# A nanobody against a mycobacterial DUF4242 domain-containing protein

Target, a DUF4242 domain-containing protein from Mycobacterium: MPNGERARSRYLAEWYTPRLSVQRIGDIAERLRRTLAAMPGEPNAPQLLYAVEVPRDAYAFGVFAADSPEVVLHACQQAGLPADRVTAAVEAL

Starting nanobody, numbered sequentially along the chain: QVQLQESGGGLVQAGGSLRLSCAVSGISVSIATVYWYRQAPGKQRELVAIITRYGEIYYADSAKGRFTISRDNTKNTVYLQMDNLKPEDTAVYYCNAAHRLLGYWGQGTQVTVSS

This is the structural model for those sequences.
Amino acid sequence: MPNGERARSRYLAEWYTPRLSVQRIGDIAERLRRTLAAMPGEPNAPQLLYAVEVPRDAYAFGVFAADSPEVVLHACQQAGLPADRVTAAVEAL
Amino acid sequence: QVQLQESGGGLVQAGGSLRLSCAVSGISVSIATVYWYRQAPGKQRELVAIITRYGEIYYADSAKGRFTISRDNTKNTVYLQMDNLKPEDTAVYYCNAAHRLLGYWGQGTQVTVSS
Repeated sequence: MPNGERARSRYLAEWYTPRLSVQRIGDIAERLRRTLAAMPGEPNAPQLLYAVEVPRDAYAFGVFAADSPEVVLHACQQAGLPADRVTAAVEAL
Repeated sequence: QVQLQESGGGLVQAGGSLRLSCAVSGISVSIATVYWYRQAPGKQRELVAIITRYGEIYYADSAKGRFTISRDNTKNTVYLQMDNLKPEDTAVYYCNAAHRLLGYWGQGTQVTVSS
């Protein structure tokens, strides 16, 4: 496909979500999307592409399109959902 | 109860250095992601530096090359070494520690850089 379909770099955010935190992945994703949509006029604002929960390990993960990992860390913190780590990721489909 | 206390701020001449400390109690800094933010009068709070619970370090563009974040797990403290300070670095500096989807803020320490 032409280069115009290539999205920005991908980053994997992870959250340790023990039982005391009783949040569902859908609530996390909605809250993140709402916060990102409220960020004023940023052409490079991170975009949450999808999220998954691994309940057995008490972890949640989100894949973001973004320019850097610190932008994702900051955005998650602003959403009240500070990530434990954000790592560069490569998707395979 | 998690508490954060910043210290090390003060008045310094342009070109000088300061080291800020963020002393943490109630949790180990080794399991937290710690942010330094700053807020100048009339401006929005802005990111300065991050150290993740895994030791990965990130800086805002305004801090790169001049500021160094570090962590001392035995003292349960995160530091921000600020070198070659400029008047535009004048702000209240805050640390924030994040753990288990919760964030905790310190009260801030004033840094004033005179020309």

All structures and changes in binding described here were predicted by computation, and none was confirmed by measurement.

Trial 1. Y59I, applied to the starting binder, yielded a looser predicted binder. Y59, in the binder's CDR2, had only grazed target E70, and with isoleucine there the complex could not be modelled with confidence. So marginal a contact did not explain the loss, and the swap was dropped.

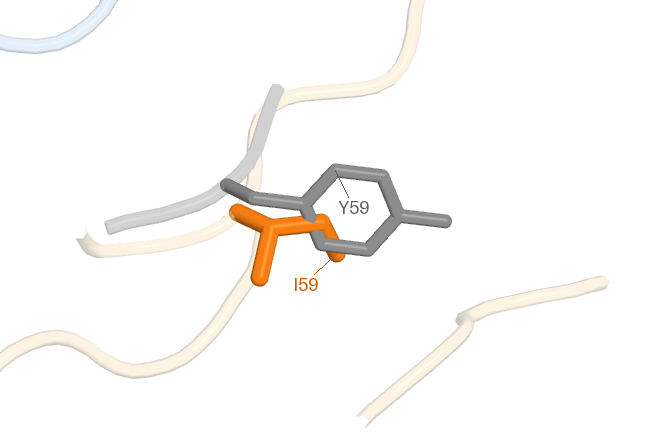
Y59I, with no target residue near enough to draw; close-ups show the old side chain in gray, the new one in orange and target residues in blue. The close-ups each come from a single predicted structure, whose polar contacts are dashed; the discussion ignores those that don't recur across predictions.

Trial 2. Y54F was predicted to leave binding about the same. In CDR2, the tyrosine had rested against target R85, while the phenylalanine also lay against Y16 and D84. Elsewhere, binder T33 lost its hydrogen bond to the backbone of target D84. The tyrosine hydroxyl appeared dispensable, but its removal brought no net gain, and the starting design was kept.

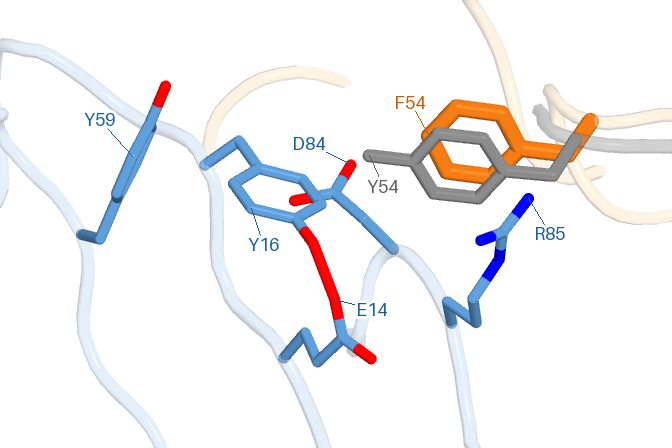
Y54F, with target Y16, D84 and R85.

Trial 3. Modelling of Y59W+L101F suggested poorer binding. Binder Y59 had been at the margin of the interface, whereas L101, in CDR3, had nestled against target W15, T17 and L81. The variant had no reliable placement on the target. A rigid phenyl ring may have fitted that largely hydrophobic patch less well than leucine, but either swap could have been responsible. Neither was kept.

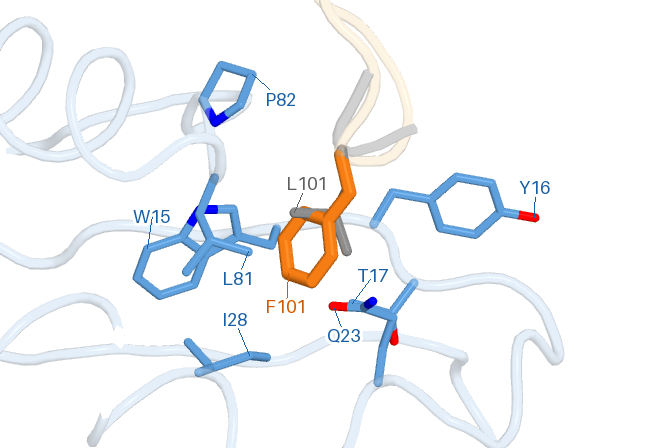
The L101F swap, with target W15, T17, L81 and P82.

Trial 4. R100P gave what was likely a poorer binder than the best design so far. The CDR3 arginine had lain along target Y16 and P18, and no dependable complex emerged for the variant. Proline restricts the backbone and lacks an amide hydrogen, so it may have disturbed the shape of the loop. It was discarded.

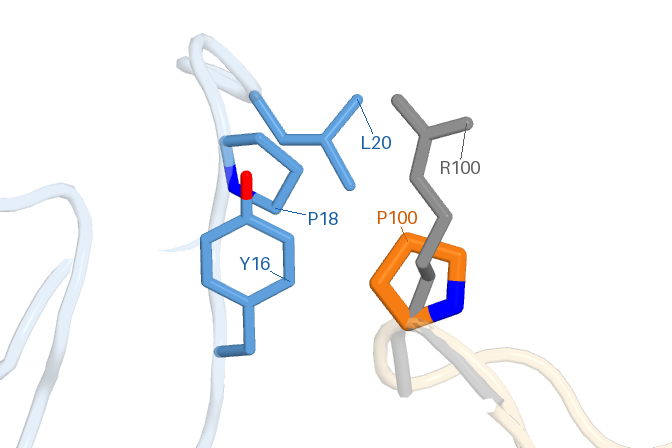
R100P, with target Y16, P18 and L20.

Trial 5. The Y58W+A98I variant was predicted to be much the weaker binder. Y58, in CDR2, had covered P69, E70 and L73 on a target helix and hydrogen-bonded to the backbone of V86. A98, in CDR3, had sat against target P82. Both swaps added bulk, and tryptophan also removed the hydroxyl. With no trustworthy model of the complex, crowding was plausible but could not be assigned to either site. The pair was rejected.

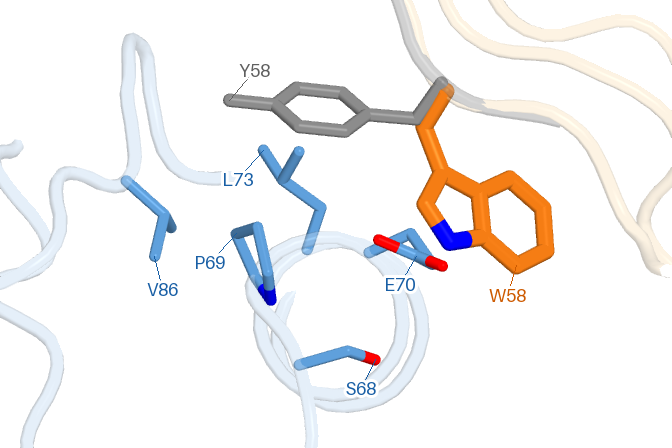
Y58W, with the variant laid onto the earlier design's pose beside target P69, E70, L73 and V86.

Trial 6. T33S+E56D yielded a looser predicted binder. T33, in CDR1, had hydrogen-bonded to the backbone of target D84, and E56, in CDR2, had leaned on target R85. Each swap preserved the functional group while removing a carbon, yet the binding arrangement became uncertain. Shape or reach may have mattered at one or both positions, and both original residues stayed.

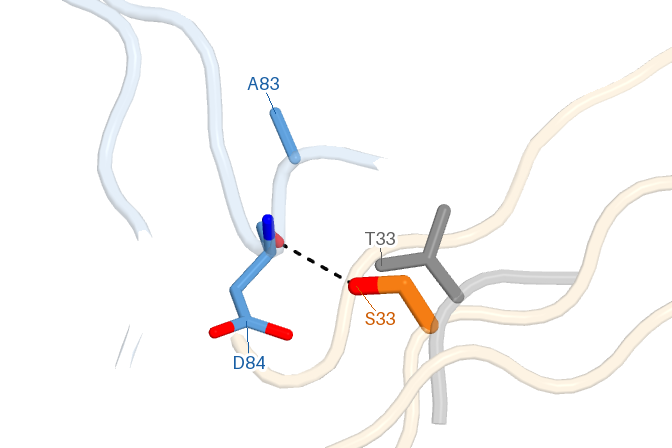
The T33S swap, with target A83 and D84.

Trial 7. I50K was predicted to reduce binding sharply. The CDR2 isoleucine had pressed against target E70 and L73, and the lysine variant could not be placed with confidence. Although E70 offered an opposite charge, the likely cost was that of burying a charged group where a branched hydrocarbon had met a leucine. The swap was abandoned.

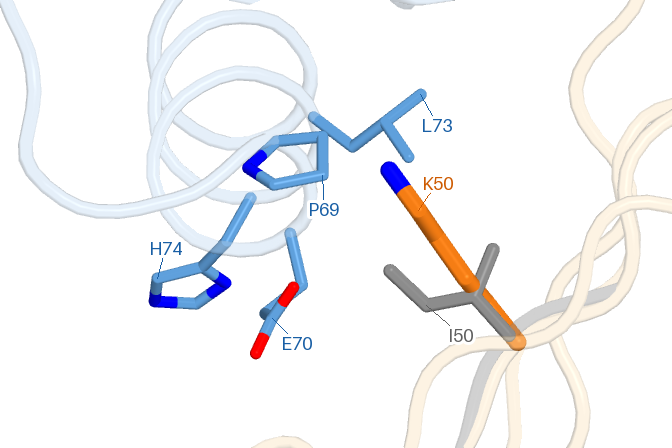
I50K, with the variant laid onto the earlier design's pose beside target E70, L73 and H74.

Trial 8. Modelling of R100D suggested better binding. In place of the arginine's contacts with target Y16 and P18, the aspartate hydrogen-bonded to T17 and lay against R19. Reversing the charge probably suited the neighbourhood of that positive target residue. Proline had also removed the arginine without benefit, which pointed to something the aspartate itself supplied. This variant became the best design so far.

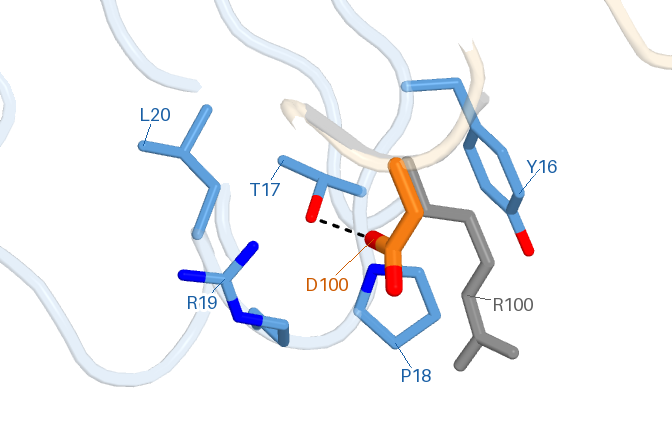
R100D, with target Y16, T17, P18 and R19.

Trial 9. Y59S gave a binder likely on par with the best design so far. Like the tyrosine, the serine only brushed target E70, so the ring seemed unnecessary. Both tolerated residues carried a hydroxyl, which isoleucine and tryptophan lacked, but the contacts offered no reason for such a preference. Y59 was retained.

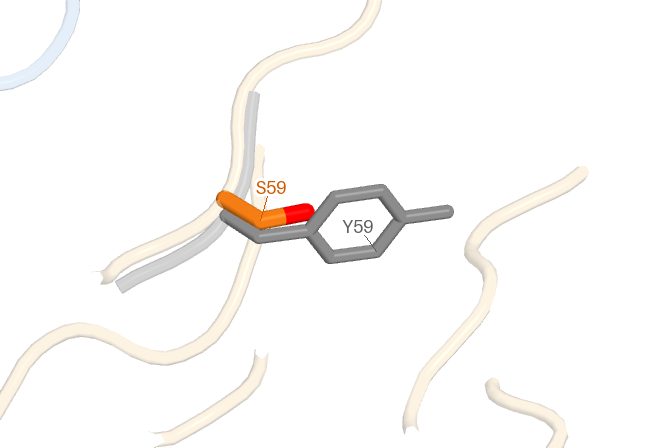
Y59S, with no target residue near enough to draw.

Trial 10. The Y35E+A98Y variant was computed to be by far the weaker binder. Binder Y35, assigned to CDR1, had lain against target L73 and Q77 and hydrogen-bonded to the L73 backbone, while A98 had met P82. No credible complex was obtained. Exchanging a ring for a charge at one site, or crowding the other, could each have done the damage. Neither swap was carried forward.

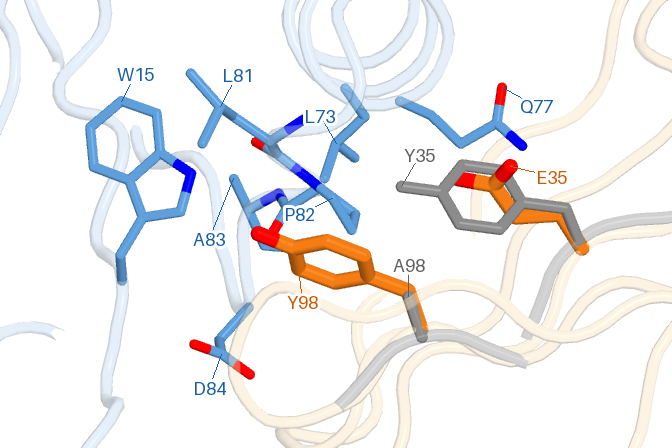
Y35E+A98Y, laid onto the earlier design's pose beside target L73, Q77, L81 and P82.

Trial 11. Y54W yielded a looser predicted binder. The tryptophan kept the tyrosine's contact with target R85 and added one with D84, and binder E56 gained a salt bridge to R85. These additions did not explain the decline. Since phenylalanine had been tolerated, the site may have suited a single ring better than the larger indole. The swap was set aside.

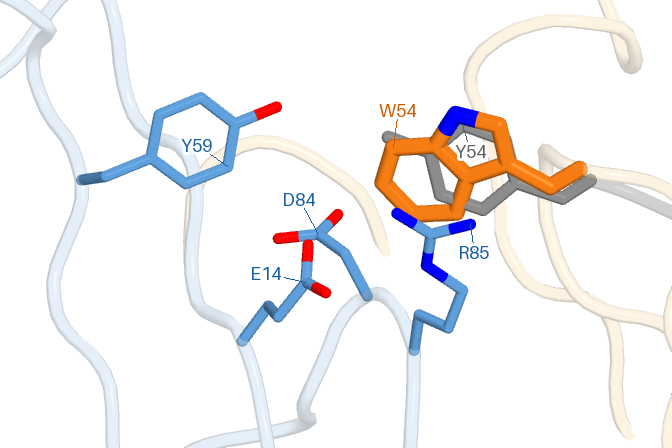
Y54W, with target E14, D84 and R85.

Trial 12. R53K was predicted to make little difference to binding. In CDR2, lysine reproduced both the arginine's close contact and its salt bridge with target D84, although binder T33 lost its hydrogen bond to that residue's backbone. The two positive side chains appeared interchangeable, and the best design so far was unchanged.

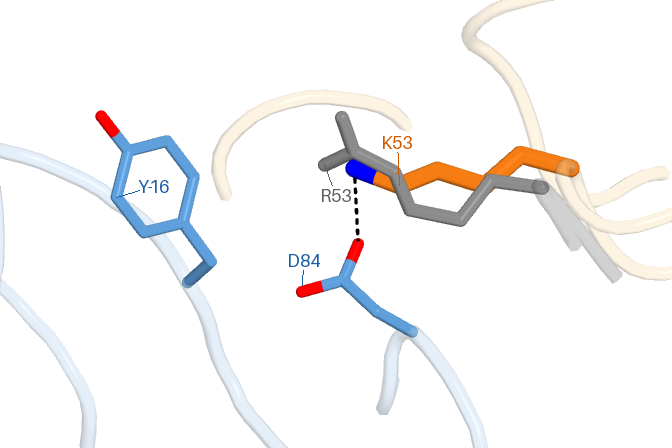
R53K, with target Y16 and D84.

Trial 13. Modelling of G103Q suggested better binding. The CDR3 glycine had made no lasting contact with the target. Glutamine hydrogen-bonded to both the side chain and the backbone of target Q77 and settled against Q77 and P82. Binder L101 gained contact with target R19 and lost W15, while binder T33 and N96 lost their hydrogen bonds to D84 and Q77, respectively. An amide able to donate and accept hydrogen bonds at a previously unused position apparently outweighed these losses. The swap was carried forward with R100D.

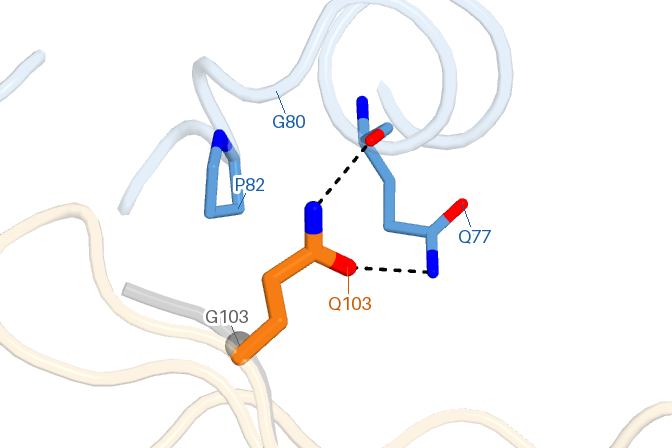
G103Q, with target Q77, G80 and P82.

Trial 14. T52R gave what was likely a far poorer binder than the best design so far. The CDR2 threonine had made only glancing contact with target L73 and D84, and the arginine variant found no convincing position on the target. Light contact evidently need not mean spare room: the long, charged side chain may not have fitted, even with an aspartate nearby. T52 stayed.

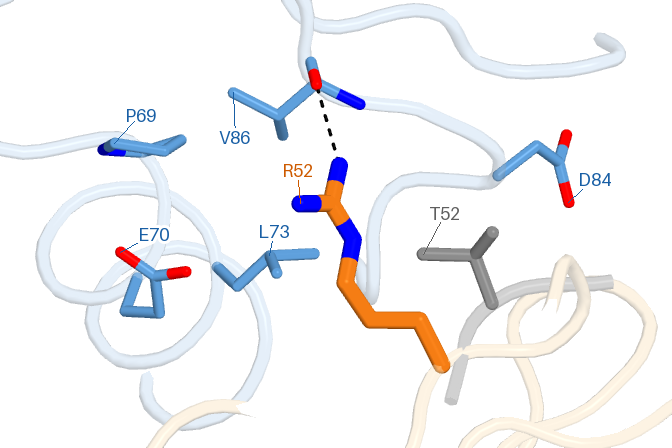
T52R, with target E70, L73, D84 and V86.

Trial 15. The R53G+Y54F variant was predicted to be the stronger binder. Glycine gave up the arginine's contact and salt bridge with target D84. Binder Y54 by then touched target D84 and R85, and phenylalanine extended this to Y16, while binder T33 gained a hydrogen bond to the backbone of target A83. A smaller, more flexible residue may have let the neighbouring ring settle. Y54F alone had been neutral in the starting design, but R53G was never tried alone, so the gain belonged to the pair. Both swaps entered the best design so far.

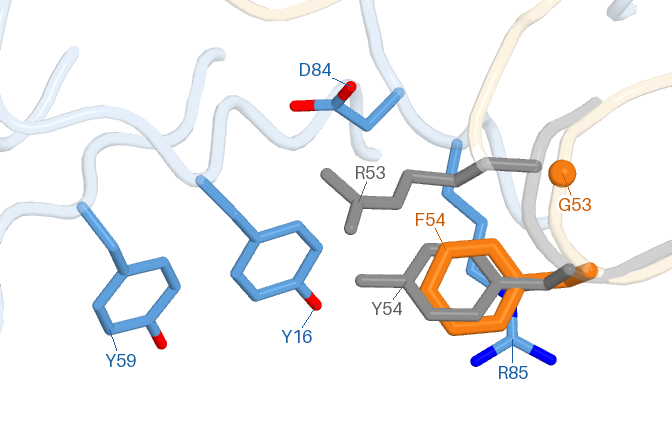
R53G+Y54F, with target Y16, D84 and R85.

Trial 16. E56N yielded a much looser predicted binder. In the best design so far, the glutamate lay against target R85 and formed a salt bridge with it, whereas the shorter, neutral asparagine scarcely reached it. Charge and length probably both counted, a reading consistent with the earlier decline of T33S+E56D. The glutamate was kept.

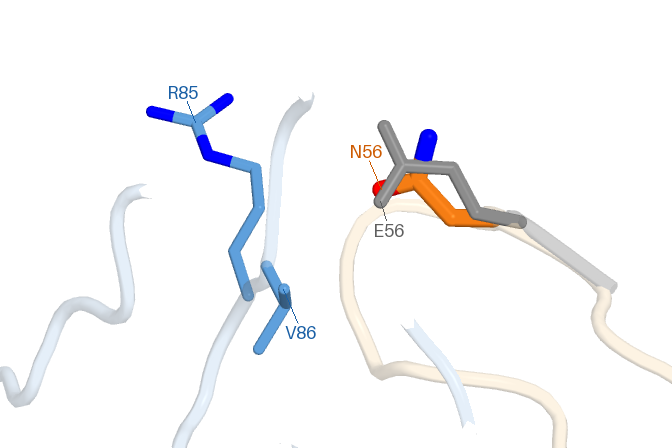
E56N, with target R85 and V86.

Trial 17. Y35N was predicted to reduce binding greatly. The tyrosine had rested on target Q77. Asparagine hydrogen-bonded to that residue instead, but the binder shifted on the target. Binder framework residue Y37 lost its hydrogen bond and packing with Q77, and T33 lost its bond to the A83 backbone. New contacts from binder T33 to target P82, and from T52 to D84, did not compensate. The ring had probably helped seat the binder, and the swap was rejected.

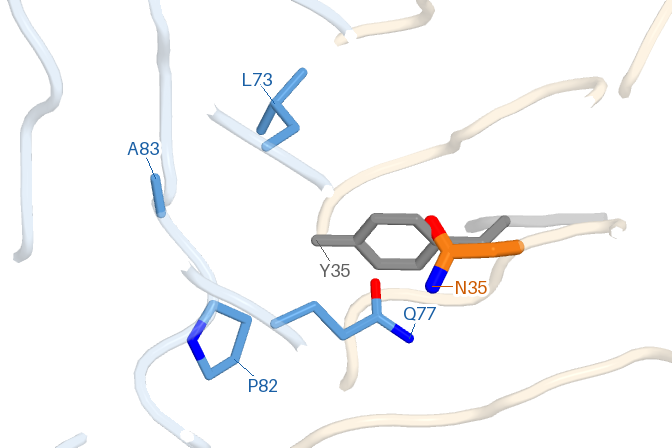
Y35N, with target L73, Q77, P82 and A83.

The best design overall carried R53G+Y54F+R100D+G103Q. Its interface was modelled with confidence, and it was predicted to bind far better than the starting nanobody.

Final sequence: QVQLQESGGGLVQAGGSLRLSCAVSGISVSIATVYWYRQAPGKQRELVAIITGFGEIYYADSAKGRFTISRDNTKNTVYLQMDNLKPEDTAVYYCNAAHDLLQYWGQGTQVTVSS

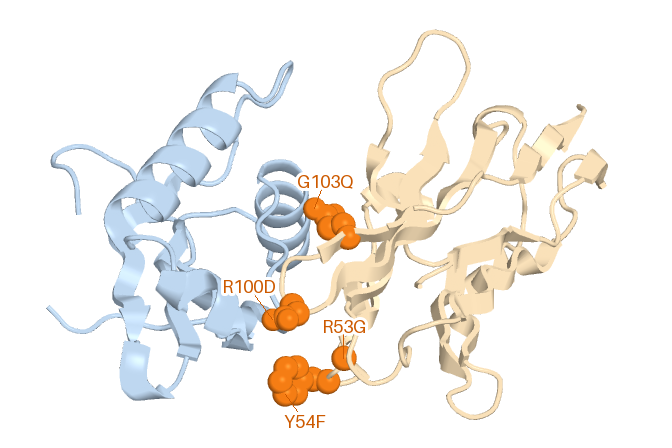
The final complex, with the target in pale blue, the binder in pale orange and the side chains that differ from the start as orange spheres.

The predictions favored a binder that covered the target helix from P69 to Q77 with aromatic and hydrophobic side chains. Binder Y35 and Y37 met Q77, with Y37 also hydrogen-bonding to H74, while I50 and Y58 lay on E70 and L73. A small A98 sat against target P82, and a glutamine at binder position 103 added hydrogen bonds to Q77.

On either side, the predictions favored acidic partners for the target's arginines: binder E56 for R85, and binder D100 for R19, which formed a salt bridge in the final model. Binder L101 lay against target T17, R19, L20 and L81. Near target Y16, D84 and R85, the preferred combination was a single aromatic ring at binder position 54 beside a glycine, and the salt bridge to D84 was expendable.

The predictions disfavored long positive side chains at binder positions 50 and 52, a small polar residue at 35, tryptophan at 54, asparagine at 56, isoleucine at 59 and proline at 100. Added bulk at 58, 98 or 101 was also suspect, although it was tried only in paired swaps.